The target is YhcH/YjgK/YiaL family protein, from Lachnospiraceae bacterium, and the binder is a nanobody; residues are numbered sequentially along each chain as shown.

Target sequence: MILDQIGNLSQYKDGSRLQQAITFIQTHDISRLPIGITKIDGERLFCNIQEYDSKHLEEVRGEAHQKYIDLQCILLGEEKIGYCPLDQAGSAVEADPEKDIWFYRNPSATELLLRTGMFVVFYPQDVHAPCQMLDQPARVKKAVFKILI

Starting nanobody, the first parent: QVQLVESGGGLVQAGGSLRLSCAASERISSFWEIGWFRQAPGKEREFVAAIDWYRDLTDYADSVKGRFTISRDNNKNTISLQMNSLKPEDTAVYYCAAVYYDRTSLLRGEVDHWGQGTQVTVSS

The predicted pose of the binder on its target:
């Protein structure tokens, strides 16, 4: 798991497909992308721009992915993301392997606070429960880059 | 505003076929999933079929598997629902439905946008 400011993205360029996502963020104004999917390299790299109201903790489940790395950028607003390592999450409570998603009870041990201009990277070993409100539901705009491993 | 517009509904005899179409005001490839729900008189709206952006992975309700086929036409910016071997139980208003978010699923009844619906009536 990586948590940092978008302005520091250059430090994570590594010659992989993660670097391709970082280069796209640095050469485009991603805040101007339309809601929904933008394909960058077909199924290997795409971005999903999302806008929603953050939710109460009880409305959010933990999730993990096995085929894709998540690079999530907060474009507007702020949210909490619950986090734990996969080996601490217990058994999946629901799964859809064809859609690359496993659901878990919301991990409460660690809360990540993401504000506008921050990003987080979640690998397959990172269970995350995103979209949580701070004090009350508020509007969030987020870019979710899906990076095929 | 995203608009979803259904067409192709009508009256058909049992054992017959219909093809529904849904046109979107924006590119259908921008949705995470797009598909169909239906609502019979006096019943709750139920999932019918979905297709995702990724590999055109499809999901079907058990009641329609093998009879219904969802497809996407990016050139026409539409999805279609080919309905074969229709039964009186398939009589309903059919709604196009779409989601943007990777945490949501039409199969779980999570929907961002609804169409206005088209009536399908199957007579015995």
């Amino acid at each position: 798991m990586i948590l940092d400011q978008i302005g520091n993205l250059s430090q994570y360029k590594d010659g992989s497909r993660l670097q391709q996502a970082i280069t796209f963020i640095q050469t485009h104004d991603i805040s101007r992308l339309p809601i929904g999917i933008t394909k960058i390299d077909g199924e290997r790299l795409f971005c999903n721009i999302q806008e929603y109201d953050s939710k109460h903790l009880e409305e959010v489940r933990g999730e993990a992915h096995q085929k894709y790395i998540d690079l999530q950028c907060i474009l507007l607003g702020e949210e909490k993301i619950g986090y734990c390592p996969l080996d601490q999450a217990g058994s999946a409570v629901e799964a859809d392997p064809e859609k690359d998603i496993w659901f878990y009870r919301n991990p409460s041990a660690t809360e990540l606070l993401l504000r506008t201009g921050m990003f987080v990277v979640f690998y397959p070993q990172d269970v995350h429960a995103p979209c949580q409100m701070l004090d009350q539901p508020a509007r969030v705009k987020k870019a979710v880059f899906k990076i095929l491993i | 505003q995203v608009q979803l517009v259904e067409s192709g509904g009508g009256l058909v005899q049992a054992g017959g076929s219909l093809r529904l179409s849904c046109a979107a005001s924006e590119r259908i490839s921008s949705f995470w999933e797009i598909g169909w729900f239906r609502q019979a008189p006096g019943k709750e709206r139920e999932f019918v079929a979905a297709i995702d952006w990724y590999r055109d992975l499809t999901d079907y309700a058990d009641s329609v598997k093998g009879r219904f086929t969802i497809s996407r036409d990016n050139n026409k910016n539409t999805i279609s629902l080919q309905m074969n071997s229709l039964k009186p139980e398939d009589t309903a208003v059919y709604y196009c439905a779409a989601v943007y978010y990777d945490r949501t699923s039409l199969l779980r009844g999570e929907v961002d946008h609804w169409g206005q619906g088209t009536q399908v009536t199957v007579s015995s």

Nobody has measured binding here: the structures and the effects of every mutation are computed by a structure prediction model.

Can the variant with glutamine in place of Arg55 out-bind the parent? No, it is predicted to fall short, by a plain margin, so the parent stays as it is. Arg55 sits in CDR2, where its positive charge lies near another positive charge, the target's Lys67. Glutamine removes that clash on paper, yet the model finds no settled position for the new side chain. The contacts don't explain the loss.

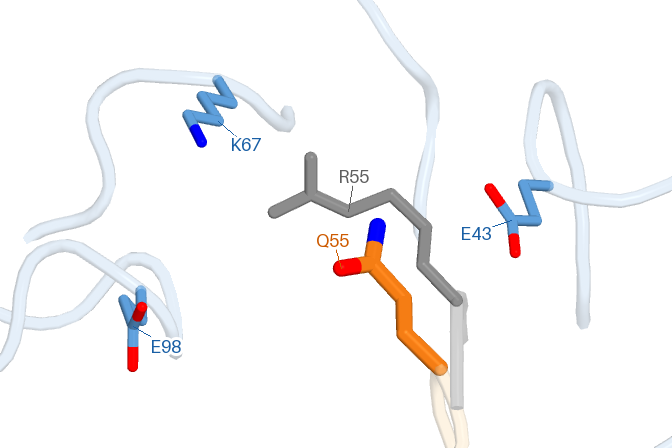
Glutamine in place of Arg55, with the old side chain in gray, the new one in orange and the target's Glu43, Lys67 and Glu98 in blue. Each close-up shows one of several predicted models, with close polar atoms joined by dashes; the text counts only contacts that most of the models share.

Should aspartate in place of Gly109 be considered a gain-of-binding mutation? No, it is predicted to lose binding, and heavily; the parent is unchanged. Gly109 is in CDR3 and makes no steady contact with the target. Aspartate isn't placed with any confidence either. A likely reason is that glycine has no side chain, so aspartate brings both bulk and a negative charge to a spot that had neither.

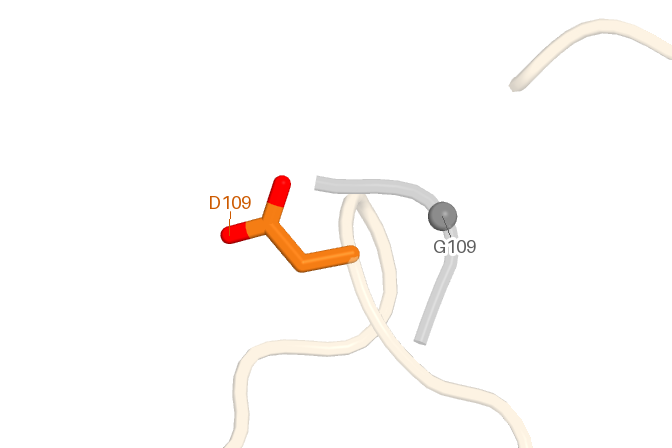
Aspartate in place of Gly109, laid onto the parent's pose, with no target residue close enough to be drawn.

Does glycine in place of Asp102 strengthen or weaken the complex with the target? It weakens it greatly, according to the model, and the parent stands. In the parent, Asp102 of CDR3 forms a salt bridge with the target's Lys146, while sitting near two target acids, Glu63 and Asp70. Glycine has no charge to offer Lys146, which probably matters more than the relief from those acids. The variant's local structure is itself uncertain.

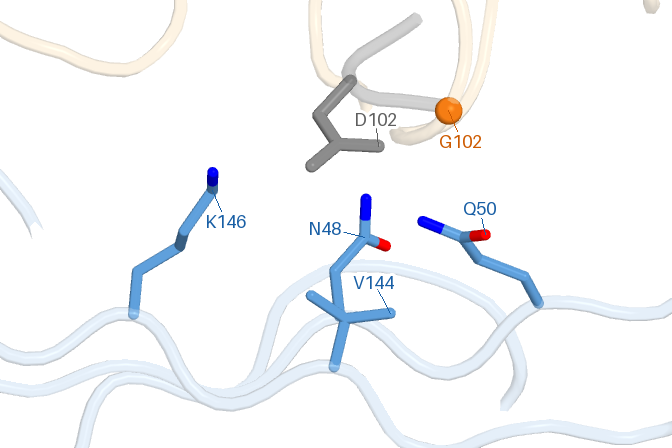
Glycine in place of Asp102, laid onto the parent's pose, near the target's Asn48, Gln50, Val144 and Lys146.

In terms of binding, is the variant with proline in place of Asp102 an improvement or a regression over the parent? A regression, the model predicts, plain though not as severe as with glycine. The parent keeps Asp102. The same salt bridge to the target's Lys146 is at stake, and proline, uncharged like glycine, can't form it. That shared lack is the likeliest reason both replacements fail, although proline's position here is also unsettled.

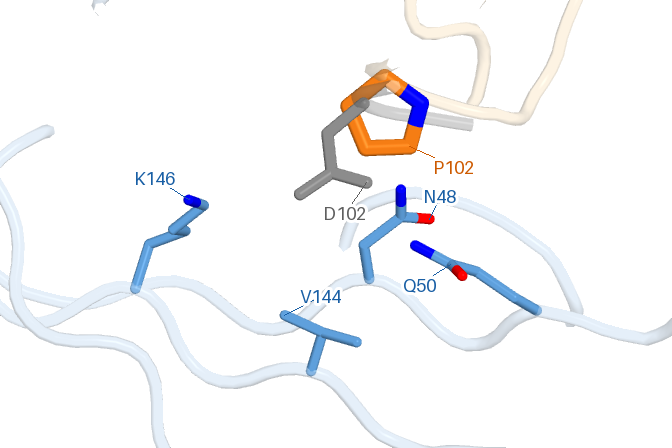
Proline in place of Asp102, near the target's Asn48, Gln50, Val144 and Lys146.

I'd be very thankful if you could tell me whether the variant with phenylalanine in place of Ser30 and methionine in place of Arg55 loses or gains affinity relative to the parent. It loses affinity by a wide margin, in the model's estimate, and neither mutation is kept. Ser30, in CDR1, joins the target's Ile37 through a backbone-to-backbone hydrogen bond; Arg55 again lies near Lys67. Neither new side chain settles into a reliable position. Both swap a polar residue for a greasy one, which may suit these spots poorly, but the pair can't be untangled.

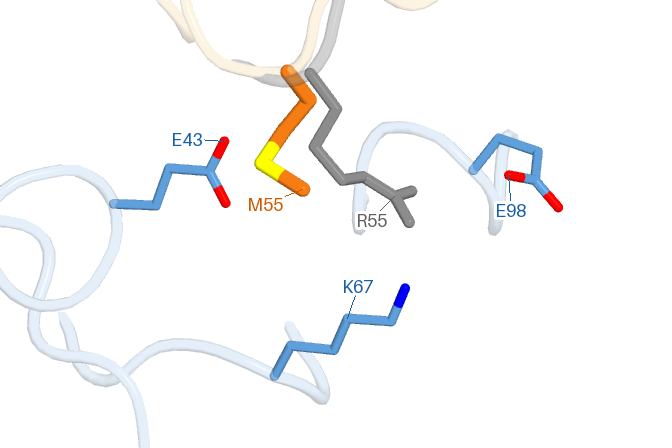
Methionine in place of Arg55, laid onto the parent's pose, near the target's Glu43, Lys67 and Glu98.

Can the variant with isoleucine in place of Trp32 and tyrosine in place of Arg55 out-bind the parent? No, it is expected to fall far short, and the parent carries on without either mutation. Trp32, in CDR1, lies against the target's Ile37 and Phe46. Isoleucine is also greasy but much smaller and has no aromatic ring, so it probably covers less of that surface. Tyrosine at position 55 changes at the same time, so the blame can't be assigned, and the model is unsure where either side chain goes.

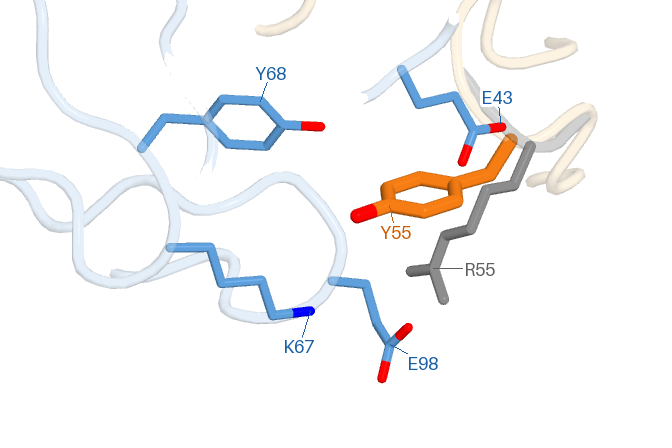
Tyrosine in place of Arg55, laid onto the parent's pose, near the target's Glu43, Lys67, Tyr68 and Glu98.

Should asparagine in place of Asp52 be considered a gain-of-binding mutation? Yes, it is predicted to gain binding, by a large margin, and the parent now carries Asn52. Asp52, in CDR2, has no steady contact with the target; Asn52 rests against the target's Lys99. There is a price nearby, as the binder's Tyr54 loses its hydrogen bond to Tyr68 and its contact with Glu43. One modest new contact set against those losses doesn't account for so large a gain.

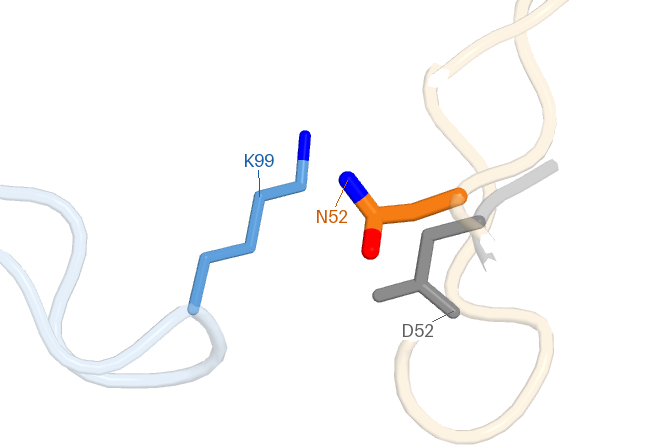
Asparagine in place of Asp52, beside the target's Lys99.

Does serine in place of Asp59 strengthen or weaken the complex with the target? It weakens it severely, by the model's reckoning, so Asp59 stays. This CDR2 aspartate forms a salt bridge with the target's Lys99. Serine is shorter and uncharged, and it makes no steady contact with the target at all. Because this is the only mutation, the loss belongs to it, and the missing charge pair is the natural explanation.

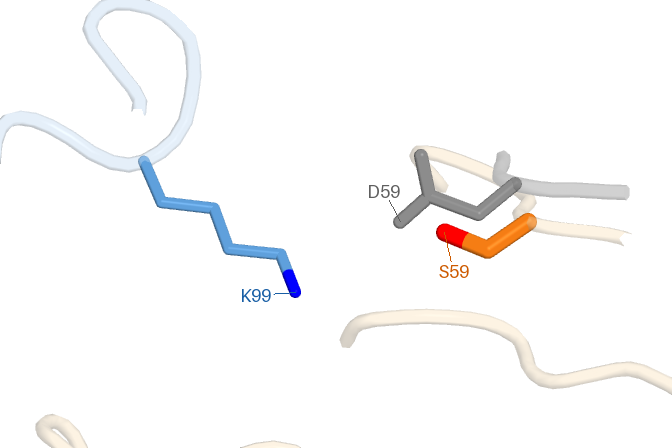
Serine in place of Asp59, beside the target's Lys99.

In terms of binding, is the variant with methionine in place of Ser30, tryptophan in place of Asp59 and isoleucine in place of Tyr101 an improvement or a regression over the parent? A regression, and a large one by prediction; none of the three is carried forward. Tyr101, in CDR3, lies against the target's Gln50, and its side chain hydrogen-bonds to the backbone of Glu51, something isoleucine can't do. Tryptophan likewise can't replace the salt bridge from Asp59 to Lys99. Serine's failure at position 59 makes that loss a likely contributor, but the three aren't separated, and none is confidently placed.

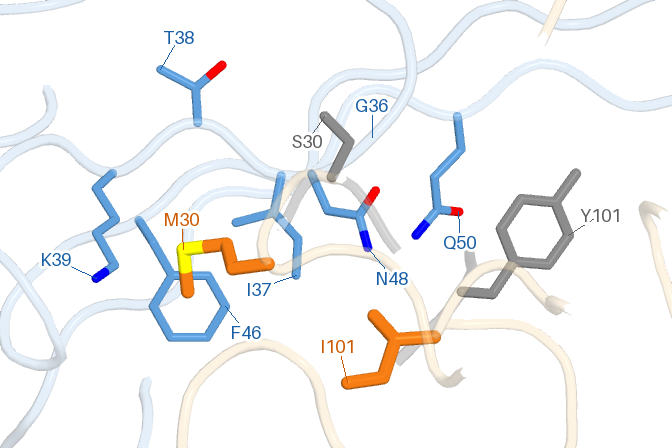
Methionine in place of Ser30 and isoleucine in place of Tyr101, laid onto the parent's pose, near target residues including Ile37, Phe46, Asn48 and Gln50.

I'd be very thankful if you could tell me whether the variant with tyrosine in place of Arg55, leucine in place of Tyr100 and phenylalanine in place of Arg103 loses or gains affinity relative to the parent. It loses affinity, the model says, and by a lot, so the parent is untouched. In this parent Arg55 lies against the target's Glu43, Tyr100 covers Ile35 and Gly36 while its backbone bonds to Asn48, and Arg103 forms a salt bridge with Glu63. Phenylalanine has no charge for Glu63, which may contribute. With three mutations and no settled positions, no single one can be blamed.

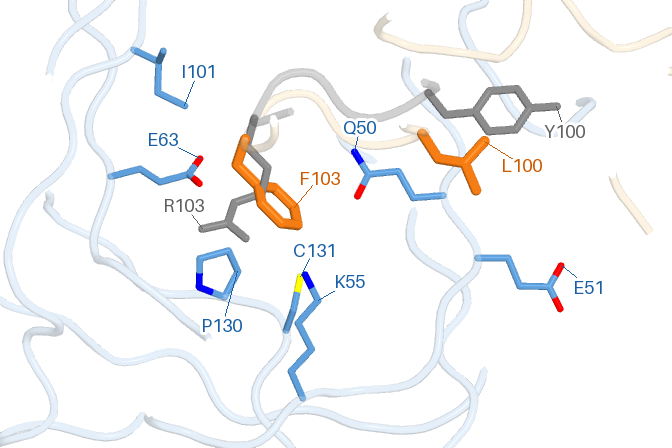
Leucine in place of Tyr100 and phenylalanine in place of Arg103, near target residues including Gln50, Glu51, Glu63 and Ile101.

Can the variant with valine in place of Phe31 and tryptophan in place of Arg108 out-bind the parent? No, it is predicted to fall far short, and both original residues remain. Phe31, in CDR1, only grazes the target's Ile37. Arg108, in CDR3, does more: it forms a salt bridge with Glu94 and lies against Phe103, despite having the like-charged Arg61 nearby. Tryptophan could still meet Phe103 but has no charge for Glu94, a plausible reason for the loss. The two mutations aren't tested apart, and the model places neither firmly.

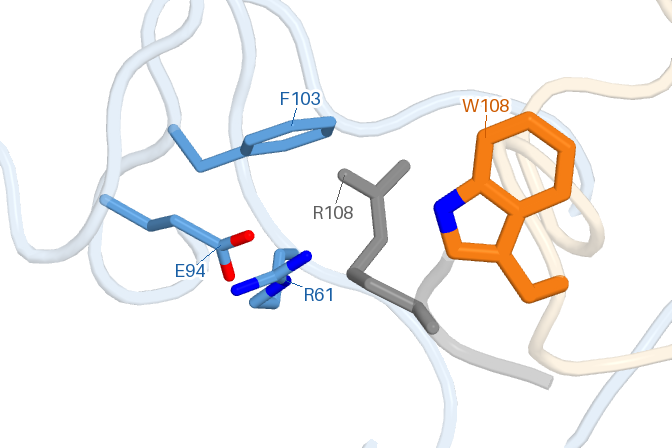
Tryptophan in place of Arg108, laid onto the parent's pose, near the target's Arg61, Glu94 and Phe103.

Should tyrosine in place of Arg55 be considered a gain-of-binding mutation? No, on its own it is predicted to lose binding, and heavily; the parent keeps Arg55. The arginine lies against the target's Glu43, with Lys67 nearby. Tyrosine swaps a long, flexible, charged chain for a rigid ring, which probably fits this polar patch badly, though its position is uncertain. Since this mutation alone is so costly, it may also explain much of the loss in the triple variant that contained it.

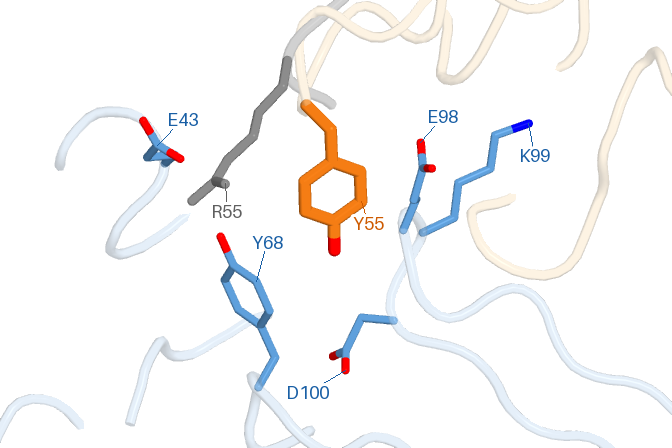
Tyrosine in place of Arg55, near the target's Glu43, Tyr68, Glu98, Lys99 and Asp100.

Does putting arginine in place of both Ser29 and Ser30, with methionine in place of Trp32, strengthen or weaken the complex with the target? It weakens it, and the modelled drop is large, so CDR1 stays as it was. Ser29 makes only slight contact with the target's Ile37, Ser30 bonds to Ile37 backbone to backbone, and Trp32 lies against Phe46. Methionine gives up the aromatic surface facing Phe46, and the two arginines add bulk and charge beside a greasy residue. Any of these could hurt; the variant doesn't say which, and none of the new side chains settles.

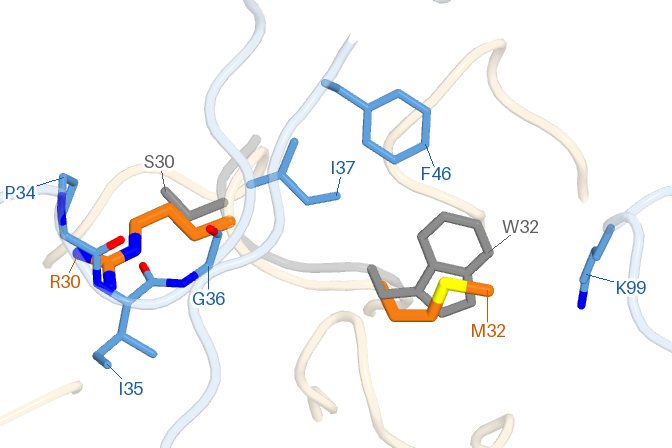
Arginine in place of Ser30 and methionine in place of Trp32, laid onto the parent's pose, near target residues including Pro34, Ile35, Ile37 and Phe46.

In terms of binding, is the variant with leucine in place of Tyr54 and threonine in place of Leu57 an improvement or a regression over the parent? An improvement, the model predicts, of plain size, and the parent now carries Leu54 and Thr57 as well as Asn52. In CDR2, Tyr54 touches only the target's Tyr68, whereas Leu54 reaches Glu43, Tyr68 and Lys99. Thr57 keeps Leu57's contact with Glu98 but drops the one with Lys99. Nearby, Trp53 gains contact with Glu43, and Arg55 gains hydrogen bonds to Glu43 and to the backbone of Glu98. Leucine's compact, greasy shape may let the loop sit better, though the two mutations share the credit.

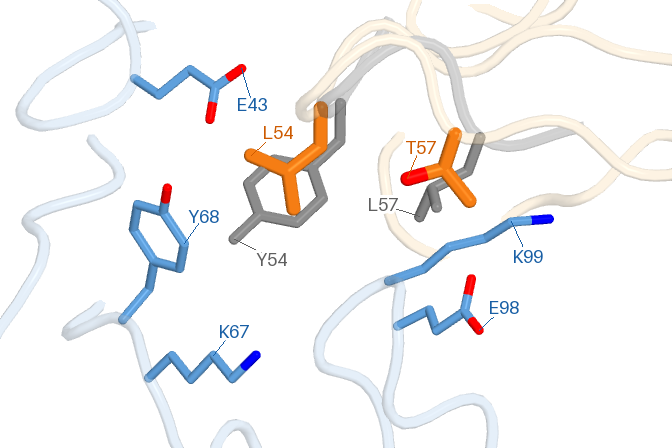
Leucine in place of Tyr54 and threonine in place of Leu57, near the target's Glu43, Lys67, Tyr68, Glu98 and Lys99.

I'd be very thankful if you could tell me whether the variant with tyrosine in place of Leu54 and glutamine in place of Arg55 loses or gains affinity relative to the parent. It loses affinity, with a large computed drop, and the parent keeps Leu54 and Arg55. Tyr54 still touches the target's Glu43 and Tyr68 but no longer Lys99. Gln55 only grazes Glu43, giving up Arg55's salt bridge and backbone hydrogen bond there, and its side-chain bond to the backbone of Glu98. A new contact between the binder's Tyr101 and the target's Tyr52 doesn't make up for this. The lost polar contacts probably matter, but the two mutations can't be weighed separately.

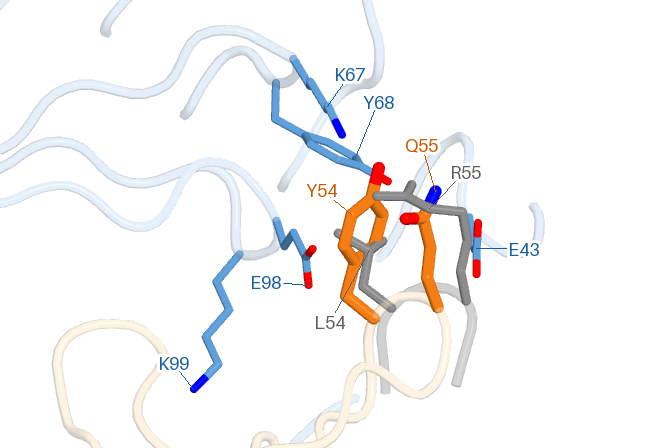
Tyrosine in place of Leu54 and glutamine in place of Arg55, near the target's Glu43, Lys67, Tyr68, Glu98 and Lys99.

Can the variant with glutamine in place of Ser30, glutamine in place of Arg55 and asparagine in place of Arg103 out-bind the parent? Yes, it is predicted to, by a plain margin, and all three mutations join the parent. Gln30 keeps the backbone bond to the target's Ile37, and its longer polar side chain adds a hydrogen bond to the backbone of Ile35 and contact with Pro34. Gln55 loses the salt bridge to Glu43 but keeps the backbone bond there. Asn103 hydrogen-bonds to Glu63, where Arg103 bonded to Gln50. The new reach of Gln30 is a plausible source of the gain, but no mutation is isolated.

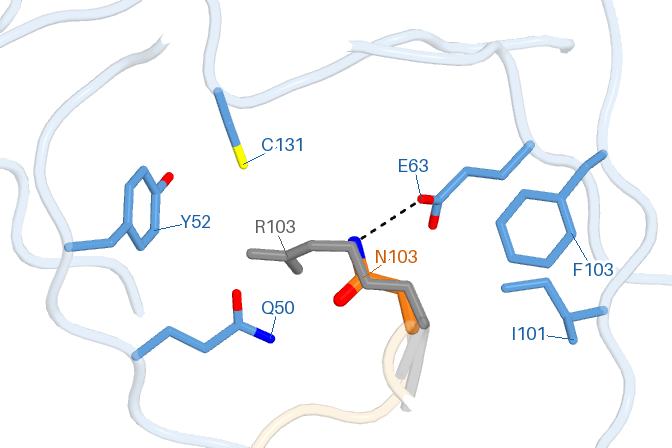
Asparagine in place of Arg103, near target residues including Gln50, Tyr52, Glu63 and Phe103.

Should glycine in place of Ser105 be considered a gain-of-binding mutation? No, it is predicted to lose binding, by a wide margin, and Ser105 stays. This CDR3 serine makes only marginal contact with the target's Lys99, so the contacts don't explain the size of the drop. Glycine does make a chain more flexible, and a looser CDR3 is one possible reason.

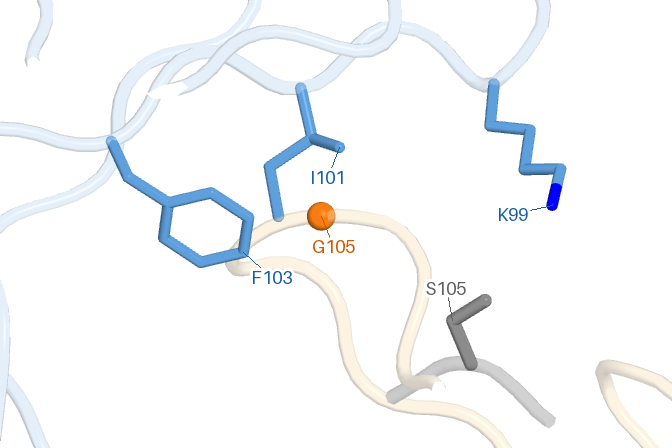
Glycine in place of Ser105, laid onto the parent's pose, near the target's Lys99, Ile101 and Phe103.

The overall best is therefore the parent carrying Gln30, Asn52, Leu54, Gln55, Thr57 and Asn103, predicted to bind far better than the starting nanobody: QVQLVESGGGLVQAGGSLRLSCAASERISQFWEIGWFRQAPGKEREFVAAINWLQDTTDYADSVKGRFTISRDNNKNTISLQMNSLKPEDTAVYYCAAVYYDNTSLLRGEVDHWGQGTQVTVSS

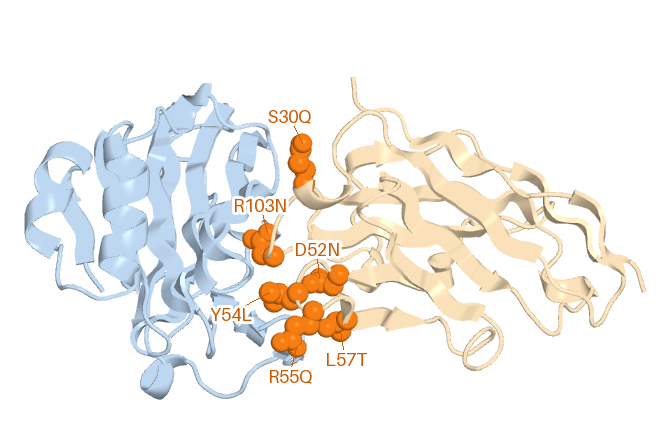
The whole final complex, with the target in pale blue, the binder in pale orange and the side chains that differ from the start as orange spheres.

What does this target want from a binder? Above all, the predictions favor acids facing its lysines. Asp59 pairs with Lys99 and Asp102 with Lys146, and the model penalizes every uncharged replacement tried at either position, including single mutations at both. Glu33 also pairs with Lys99 in the final model, though it is never varied.

The greasy patch around Ile37 and Phe46 appears to favor large aromatic side chains: Trp32 and Trp53 cover it, and both variants that shrink Trp32 do badly, though always alongside other mutations. In CDR3, Tyr100 and Tyr101 look worth keeping for their contacts with Ile35, Gly36, Gln50 and Glu51, with the same caution. Arg108 suits Glu94 and Phe103, but its replacement is tested only in company.

In CDR2, neutral Asn52 is clearly favored over aspartate. Leu54 and Thr57 are favored as a pair. At position 55, tyrosine is best avoided, while glutamine depends on its surroundings: it loses alone in the starting design, yet belongs to the best one. Polar Gln30 and Asn103 also arrive in that winning combination, whereas bulky greasy residues at either position appear only in losing ones. Finally, the predictions advise leaving Gly109 and Ser105 alone: a residue with little or no contact with the target can still matter a great deal.